Researcher: The target is an Hpt domain-containing protein from Cellulosimicrobium, and its largely helical site mixes greasy side chains with arginines and aspartates. How does a nanobody cover the former while satisfying the latter?

The target sequence is: MKDDLRRAWTALADDLDGDAQAVRRFFVAYRDLLVPRIEAAAAALARGDEGEARRMLLTVRSTSLMVGAEEVAAAVTRVLDRSGVRRVADERRALDELRAVARTVLEEVTWLLSDPPTTLGQPIGSKR

The starting nanobody is: EVQLVESGGGLVQAGGSLRLSCVASGIKYLLLNTAWYRQPPGNERDWVATIRYGETEYADSVKGRFTVSRDNAKNTLYLQMNSLEPEDTATYYCWDDLIQIWGQGTLVTVSS

This is the structural model for those sequences.
Amino acid sequence: MKDDLRRAWTALADDLDGDAQAVRRFFVAYRDLLVPRIEAAAAALARGDEGEARRMLLTVRSTSLMVGAEEVAAAVTRVLDRSGVRRVADERRALDELRAVARTVLEEVTWLLSDPPTTLGQPIGSKR
Amino acid sequence: EVQLVESGGGLVQAGGSLRLSCVASGIKYLLLNTAWYRQPPGNERDWVATIRYGETEYADSVKGRFTVSRDNAKNTLYLQMNSLEPEDTATYYCWDDLIQIWGQGTLVTVSS
Repeated sequence: MKDDLRRAWTALADDLDGDAQAVRRFFVAYRDLLVPRIEAAAAALARGDEGEARRMLLTVRSTSLMVGAEEVAAAVTRVLDRSGVRRVADERRALDELRAVARTVLEEVTWLLSDPPTTLGQPIGSKR
Repeated sequence: EVQLVESGGGLVQAGGSLRLSCVASGIKYLLLNTAWYRQPPGNERDWVATIRYGETEYADSVKGRFTVSRDNAKNTLYLQMNSLEPEDTATYYCWDDLIQIWGQGTLVTVSS
């Protein structure tokens, strides 16, 4: 949701001492890397490299939580939580759900970057 | 240029302790989603510990012995390693998830 992402932007700006450039870099990186990371994880799963897939999926989950994209994080958790049997159909369904929610969030991040919460996220009184 | 530089590795006897550091330079507030990995001689790189926004997580083999922490003001990630064992011998790497970069590694050798 747009409101969740805007709240996360403001919260991250506060955590980073009002450094709006750092926040913007994080959201730009998220936008640019989300789909490549998902597809790299999918490729790793297809070749049976669970270690690589896990590392990439955990990156997607953690960065999604930081930008406020909780629906993406939840979808990643569903991919990670499949019971210890590799089933192509179960993985495909979970990955397709992840792709779908990622597409929606990317549209929202793109809108946010075009009109960020500069009024709320500016370093007001950020001496130190 | 953005870099991660590990330090603090060395030779230590079993039962000893070491503290590794990973310093990020070239960009402020890196190492917010980050991890330690290690590569034992002749083996693949293994995950050791993660510190992510709001949480920490450890591999079972190091839980209770290793502690990861971060000093945001110094842009530095730490790995405190206690009760070291010979199987902890490895090159230790820090990894930043945001921009997907590795450090160059620091060697830890634990002698019996």

Modeller: We can compare mutants with the best design so far, the reference, numbering the nanobody sequentially rather than by an antibody scheme. All structures and shifts in binding are computed, with no measurement to confirm them.

Researcher: True or false: Arg52 to Val and Gly54 to Lys in CDR2, with Leu98 to Phe in CDR3, would cost the binder affinity.

Modeller: False; predicted binding rises greatly, and this becomes the reference. The start has no reliable docked position. Now Val52 rests against the target's Ser62 and Thr63, Lys54 forms a salt bridge with its Asp15, and Phe98 lies on its Arg25, Phe26 and Ala29. This design alone cannot apportion the credit.

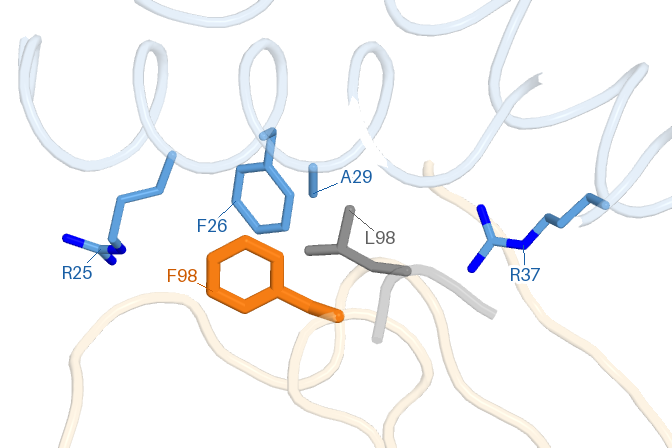
Leu98 to Phe near target Arg25, Phe26 and Ala29, with the old side chain gray, the new one orange and target residues blue. In every panel, a dashed line is a polar contact in that particular model; some don't hold up in repeat predictions, and the text doesn't count them.

Researcher: Are Leu32 to Ala and Asn33 to Leu in CDR1, plus Asp97 to Tyr in CDR3, bad news for binding?

Modeller: Yes, predicted binding suffers, so the reference stays. Ala32 loses leucine's contact with target Leu16 and Phe26, while Leu33 settles on target Phe26 and Met66, which asparagine only grazes. Tyr97 touches the target's Leu33, Arg37 and Thr63 and hydrogen-bonds to that arginine, but gives up aspartate's salt bridge to it. The losses may outweigh the new packing.

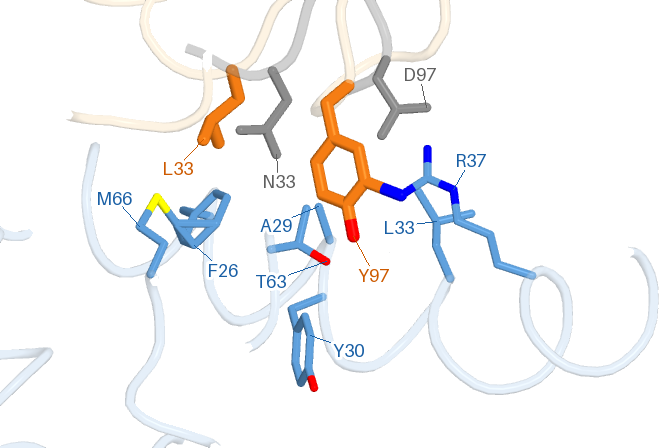
Asp97 to Tyr and Asn33 to Leu near target Phe26, Leu33, Arg37 and Met66.

Researcher: Assess whether returning Phe98 to Leu is likely to gain or lose affinity.

Modeller: It is likely to gain, and becomes the reference. Leu98 keeps target Arg25 and Phe26 but leaves Ala29, and binder Leu32 loses target Leu16, so the contacts don't explain the improvement. The reversal does show that the earlier predicted gain comes from Val52, Lys54 or both.

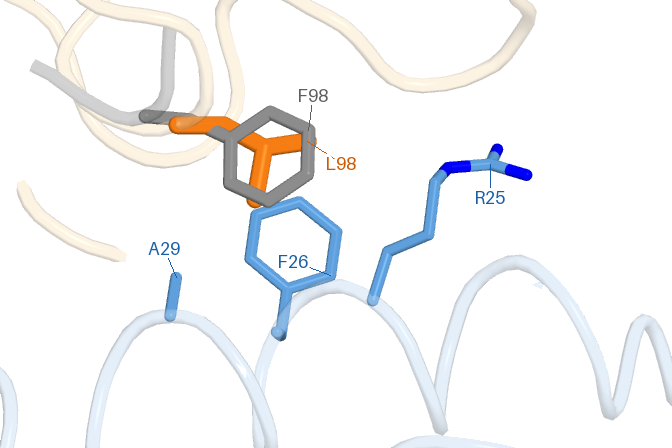
Phe98 to Leu beside target Arg25, Phe26 and Ala29.

Researcher: Is a design with Ile27 to Ser in CDR1, Glu55 to Thr in CDR2 and Asp97 to Asn predicted to bind more strongly?

Modeller: No, it appears to bind far more weakly. Position 27 loses a faint touch on target Arg25, and position 55 leaves target Ser62. Neutral Asn97 trades the salt bridge with target Arg37 for hydrogen bonds to Arg37, Thr59 and Ser62. The binder shifts, its Tyr29 leaving target Leu16 and Asp19, though its Leu32 and Asn33 gain contacts. Perhaps the missing charge helps hold it in place.

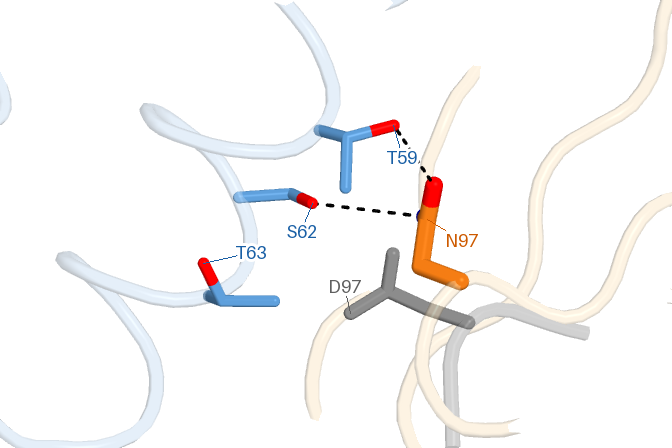
Asp97 to Asn near target Thr59, Ser62 and Thr63, with the old binder laid onto the new pose.

Researcher: How would binding shift if the binder took on Glu57 to Trp in CDR2?

Modeller: It would probably not shift, so we keep the reference. Glutamate touches target Leu58; tryptophan adds Thr59, and binder Glu55 gains a hydrogen bond to target Ser62. There seems to be room for a large ring, without a clear reward for bulk alone.

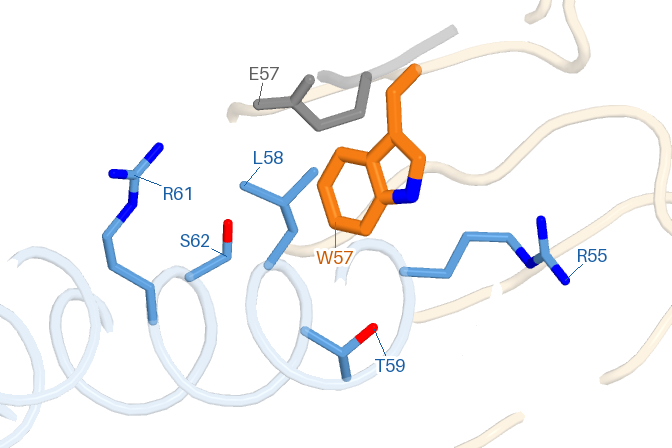
Glu57 to Trp beside target Leu58 and Thr59.

Researcher: True or false: Asn33 to Val, Val52 to Gly and Asp97 to Glu would cost some binding.

Modeller: True, and the predicted loss is large. Position 33 moves from target Phe26 to Thr63. Gly52, with no side chain, hardly reaches the Ser62 and Thr63 surface that valine covers on the target. Glu97 retains the bridge to target Arg37 and adds Thr59. New contacts appear elsewhere, but binder Tyr29 loses its hold on the target's Leu16 backbone, Asp19 and Ala22. No mutation can be blamed individually.

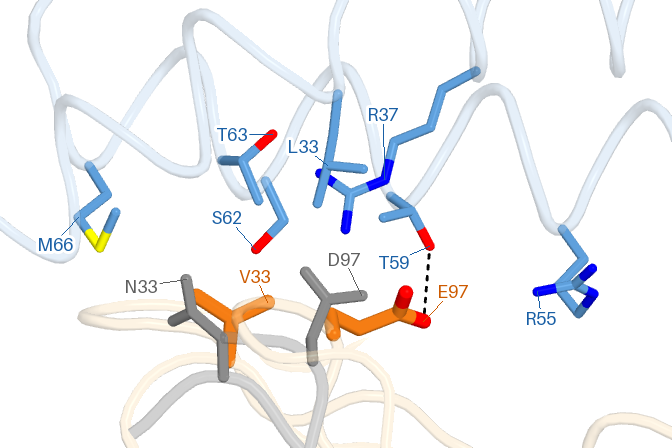
Asp97 to Glu and Asn33 to Val near target Arg37, Thr59 and Thr63.

Researcher: Is it bad news to combine Tyr29 to Phe in CDR1, Tyr53 to Glu in CDR2 and Leu98 to Phe?

Modeller: Yes, predicted binding suffers badly, and no convincing complex forms. In the reference, Tyr29 lies on target Leu16, Asp19 and Ala22, hydrogen-bonding to Asp17 and the Leu16 backbone. Tyr53 covers target Leu12, Asp15 and Met66 and hydrogen-bonds to Asp15. Phe29 lacks the hydroxyl, glutamate could repel Asp15, and Phe98 is already disfavored against leucine, so all may contribute.

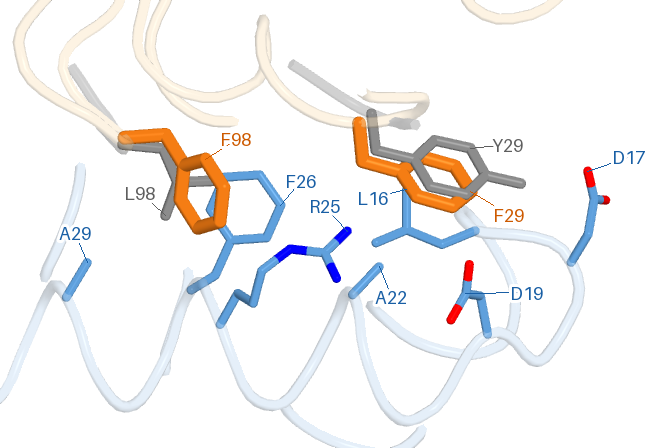
Leu98 to Phe and Tyr29 to Phe, laid onto the earlier design's pose near target Leu16, Asp19 and Phe26.

Researcher: Is Lys54 to Arg likely to gain or lose affinity?

Modeller: Likely neither; affinity probably holds, and lysine stays. Both side chains form a salt bridge with target Asp15, so the two positive groups look interchangeable here.

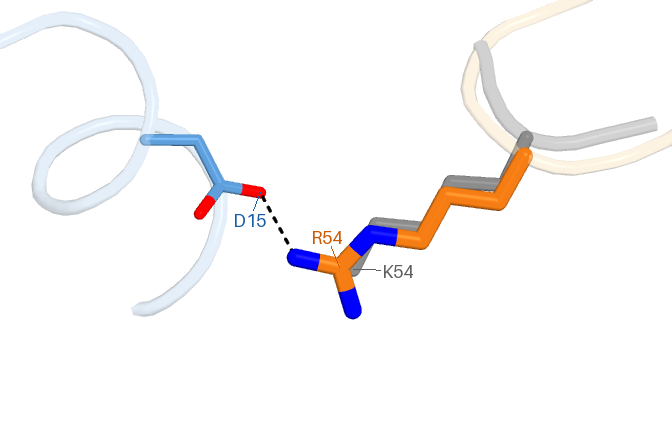
Lys54 to Arg beside target Asp15.

Researcher: Do Lys28 to Glu in CDR1, Leu32 to Trp and Val52 to Leu give stronger predicted binding?

Modeller: No, it appears much weaker. Lys28 has a backbone hydrogen bond to target Arg25, whereas Glu28 puts negative charge near target Asp19. Trp32 adds target Leu16 to its Phe26 contact, and Leu52 touches target Thr59 and Ser62 instead of Ser62 and Thr63. Repulsion is a plausible cause, as is a poorer fit of the larger side chains.

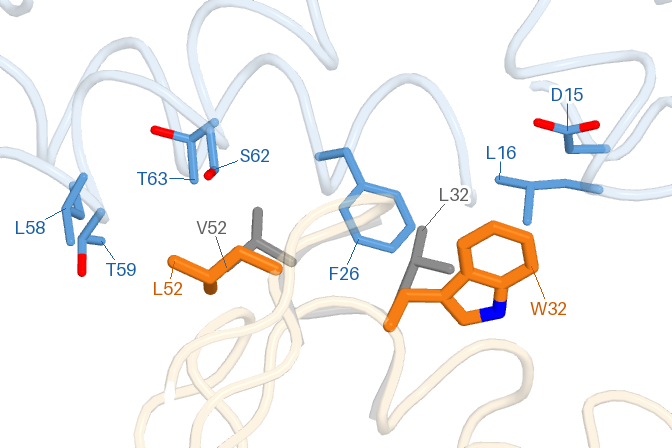
Leu32 to Trp and Val52 to Leu near target Leu16, Phe26, Thr59 and Ser62.

Researcher: What would Ile27 to Glu, Tyr53 to Gly and Asp97 to Tyr do to binding?

Modeller: It would likely weaken sharply, with no dependable pose left. Ile27 only brushes target Arg25, so the likelier causes are stripping the ring that covers target Leu12 and Met66 and removing the charge that pairs with target Arg37.

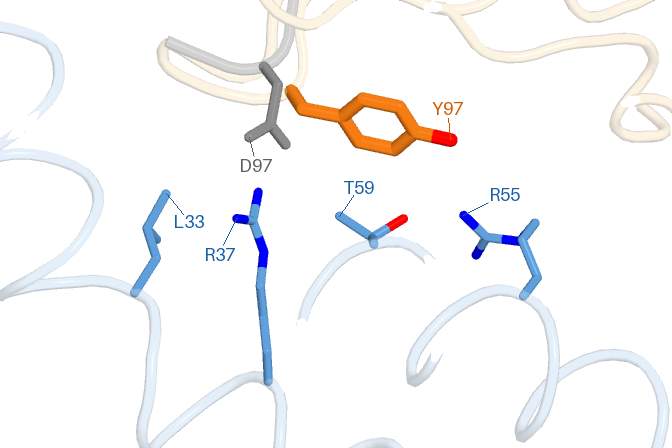
Asp97 to Tyr, laid onto the earlier design's pose near target Leu33 and Arg37.

Researcher: True or false: Leu32 to Phe, Asn33 to Asp and Glu57 to Asp would cost binding.

Modeller: True, the prediction is a loss. Phe32 extends from target Phe26 to Leu12 and Leu16. Asp33 exchanges target Phe26 for a salt bridge with Arg37, and Asp57 exchanges target Leu58 for one with Arg54. Binder Lys28 also pairs with target Asp19. These contacts don't readily explain the decline, although charged groups pay a price for shedding water that salt bridges may not repay.

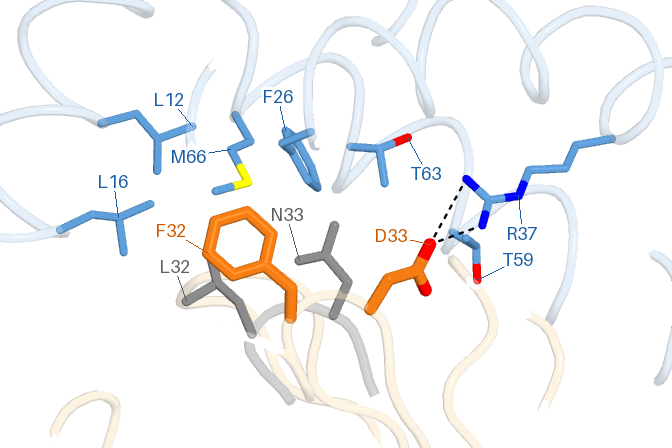
Leu32 to Phe and Asn33 to Asp near target Leu12, Leu16, Phe26 and Arg37.

Researcher: Is Tyr53 to Trp bad news?

Modeller: No, the prediction is neutral, and tyrosine stays. Tryptophan still covers target Leu12 and Met66 but loses the hydrogen bond to Asp15, while binder Glu55 switches from leaning on target Ser62 to hydrogen-bonding with it. That suggests a large ring matters more here than the hydroxyl.

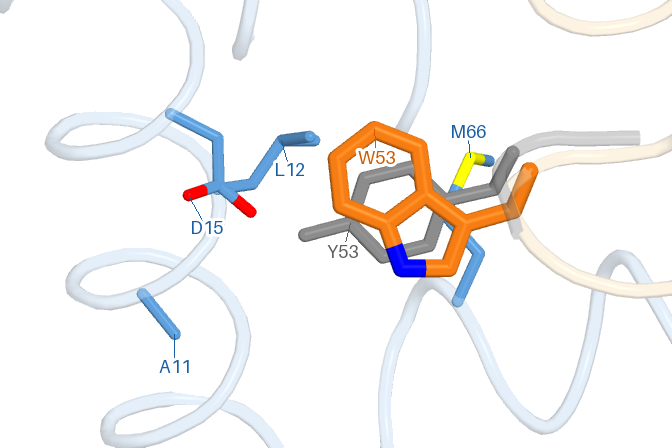
Tyr53 to Trp near target Leu12, Asp15 and Met66.

Researcher: Assess Val52 to Leu, Tyr53 to His and Asp97 to Arg: gain or loss?

Modeller: Likely a large loss of affinity, with no credible docking. Arg97 would face target Arg37 with the same charge, replacing an attraction. Histidine offers a smaller, more polar ring to target Leu12 and Met66, and leucine may fit less well than valine against target Ser62 and Thr63. Their effects cannot be separated.

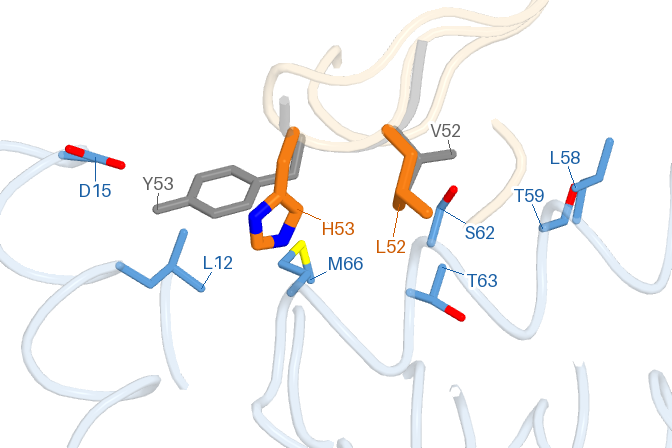
Tyr53 to His and Val52 to Leu, laid onto the earlier design's pose near target Leu12, Ser62 and Met66.

Researcher: Is the design with Tyr29 to Trp, Tyr53 to Asp and Leu98 to Ile predicted to bind more strongly?

Modeller: No, it appears far weaker and finds no trustworthy pose. Asp53 would replace the ring with an acid next to target Asp15, a plausible problem. Trp29 could also disturb the contacts around target Leu16, and Ile98 those with target Arg25 and Phe26.

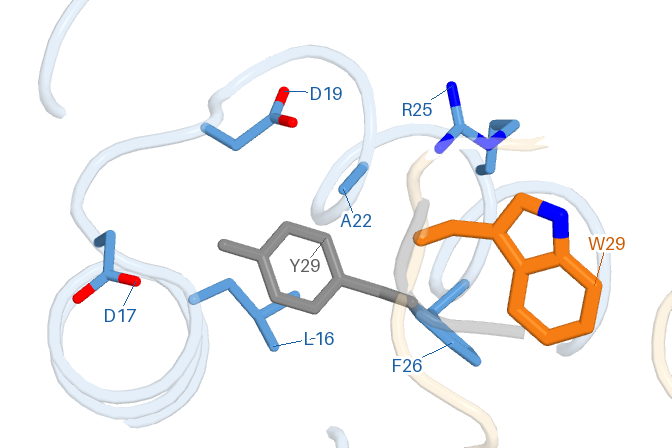
Tyr29 to Trp, laid onto the earlier design's pose near target Leu16, Asp17, Asp19 and Ala22.

Researcher: How would binding shift with Tyr29 to Glu and Leu30 to Tyr in CDR1, plus Glu57 to Tyr?

Modeller: It would probably strengthen, and this becomes the reference. Glu29 gives up tyrosine's contacts and only skims target Arg25. But Tyr30, where leucine has no lasting contact, takes over target Leu16, Asp19 and Ala22, adds Phe26 and hydrogen-bonds to Asp19. Tyr57 keeps target Leu58 and hydrogen-bonds to Thr59, including its backbone. Binder Lys54 loses its bridge to target Asp15. Either new tyrosine may help, and the Leu16 patch apparently accepts a ring from either CDR1 position.

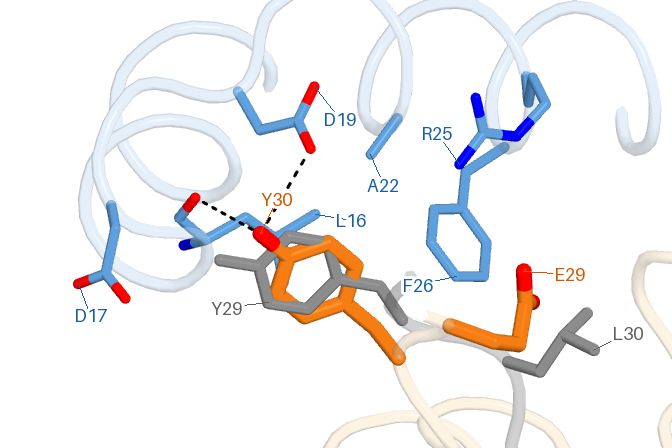
Tyr29 to Glu and Leu30 to Tyr near target Leu16, Asp19, Ala22 and Phe26.

Researcher: True or false: Asp97 to Glu alone would cost binding.

Modeller: True, predicted binding falls, so aspartate stays. Both acids pair with target Arg37, and binder Lys54 even regains target Asp15. The contacts leave the loss unexplained, though the longer, more flexible side chain may suit the spacing less well.

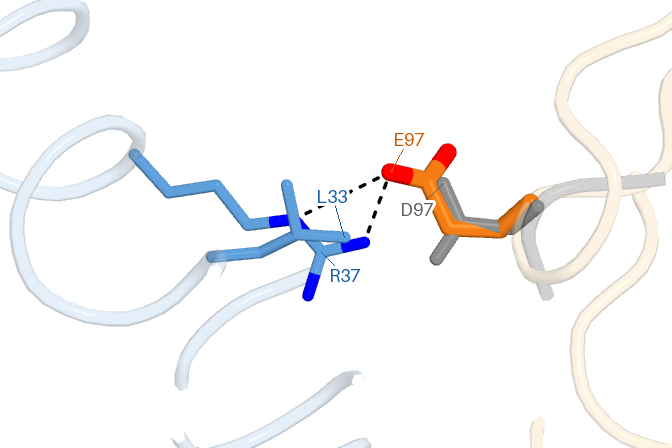
Asp97 to Glu near target Leu33 and Arg37.

Researcher: Which design is best overall, and what does this target want?

Modeller: The best carries Tyr29 to Glu, Leu30 to Tyr, Arg52 to Val, Gly54 to Lys and Glu57 to Tyr. It has a confidently modelled interface and far better predicted binding than the start.

Its sequence is: EVQLVESGGGLVQAGGSLRLSCVASGIKEYLLNTAWYRQPPGNERDWVATIVYKETYYADSVKGRFTVSRDNAKNTLYLQMNSLEPEDTATYYCWDDLIQIWGQGTLVTVSS

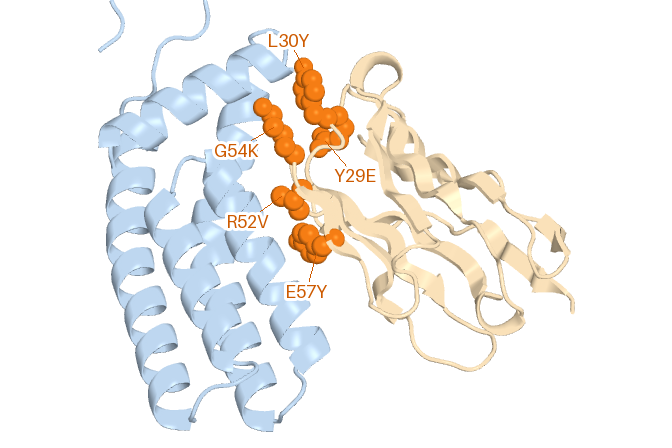
The whole final complex, with the target pale blue, the binder pale orange and side chains that differ from the start as orange spheres.

The predictions favor aromatic cover of the target's greasy patches: binder Tyr30 over Leu16, Ala22 and Phe26, and tyrosine or tryptophan at binder position 53 over Leu12 and Met66. They favor a short acid, Asp97, opposite target Arg37, and leucine over phenylalanine at binder position 98. Compact Val52 against target Ser62 and Thr63, and Tyr57 along target Leu58 and Thr59, also belong to the preferred design, though neither is tested alone. Binder Leu32 and Asn33 add contact with target Phe26, and framework Tyr37 and Trp47 meet target Arg55. Binder position 54 accepts lysine or arginine, and its salt bridge appears dispensable.

On the evidence of combined mutations, the predictions disfavor small or acidic residues at binder position 53, loss of the negative charge at 97, and an acid at 28 near target Asp19. Extra bulk or salt bridges alone do not reliably improve predicted binding.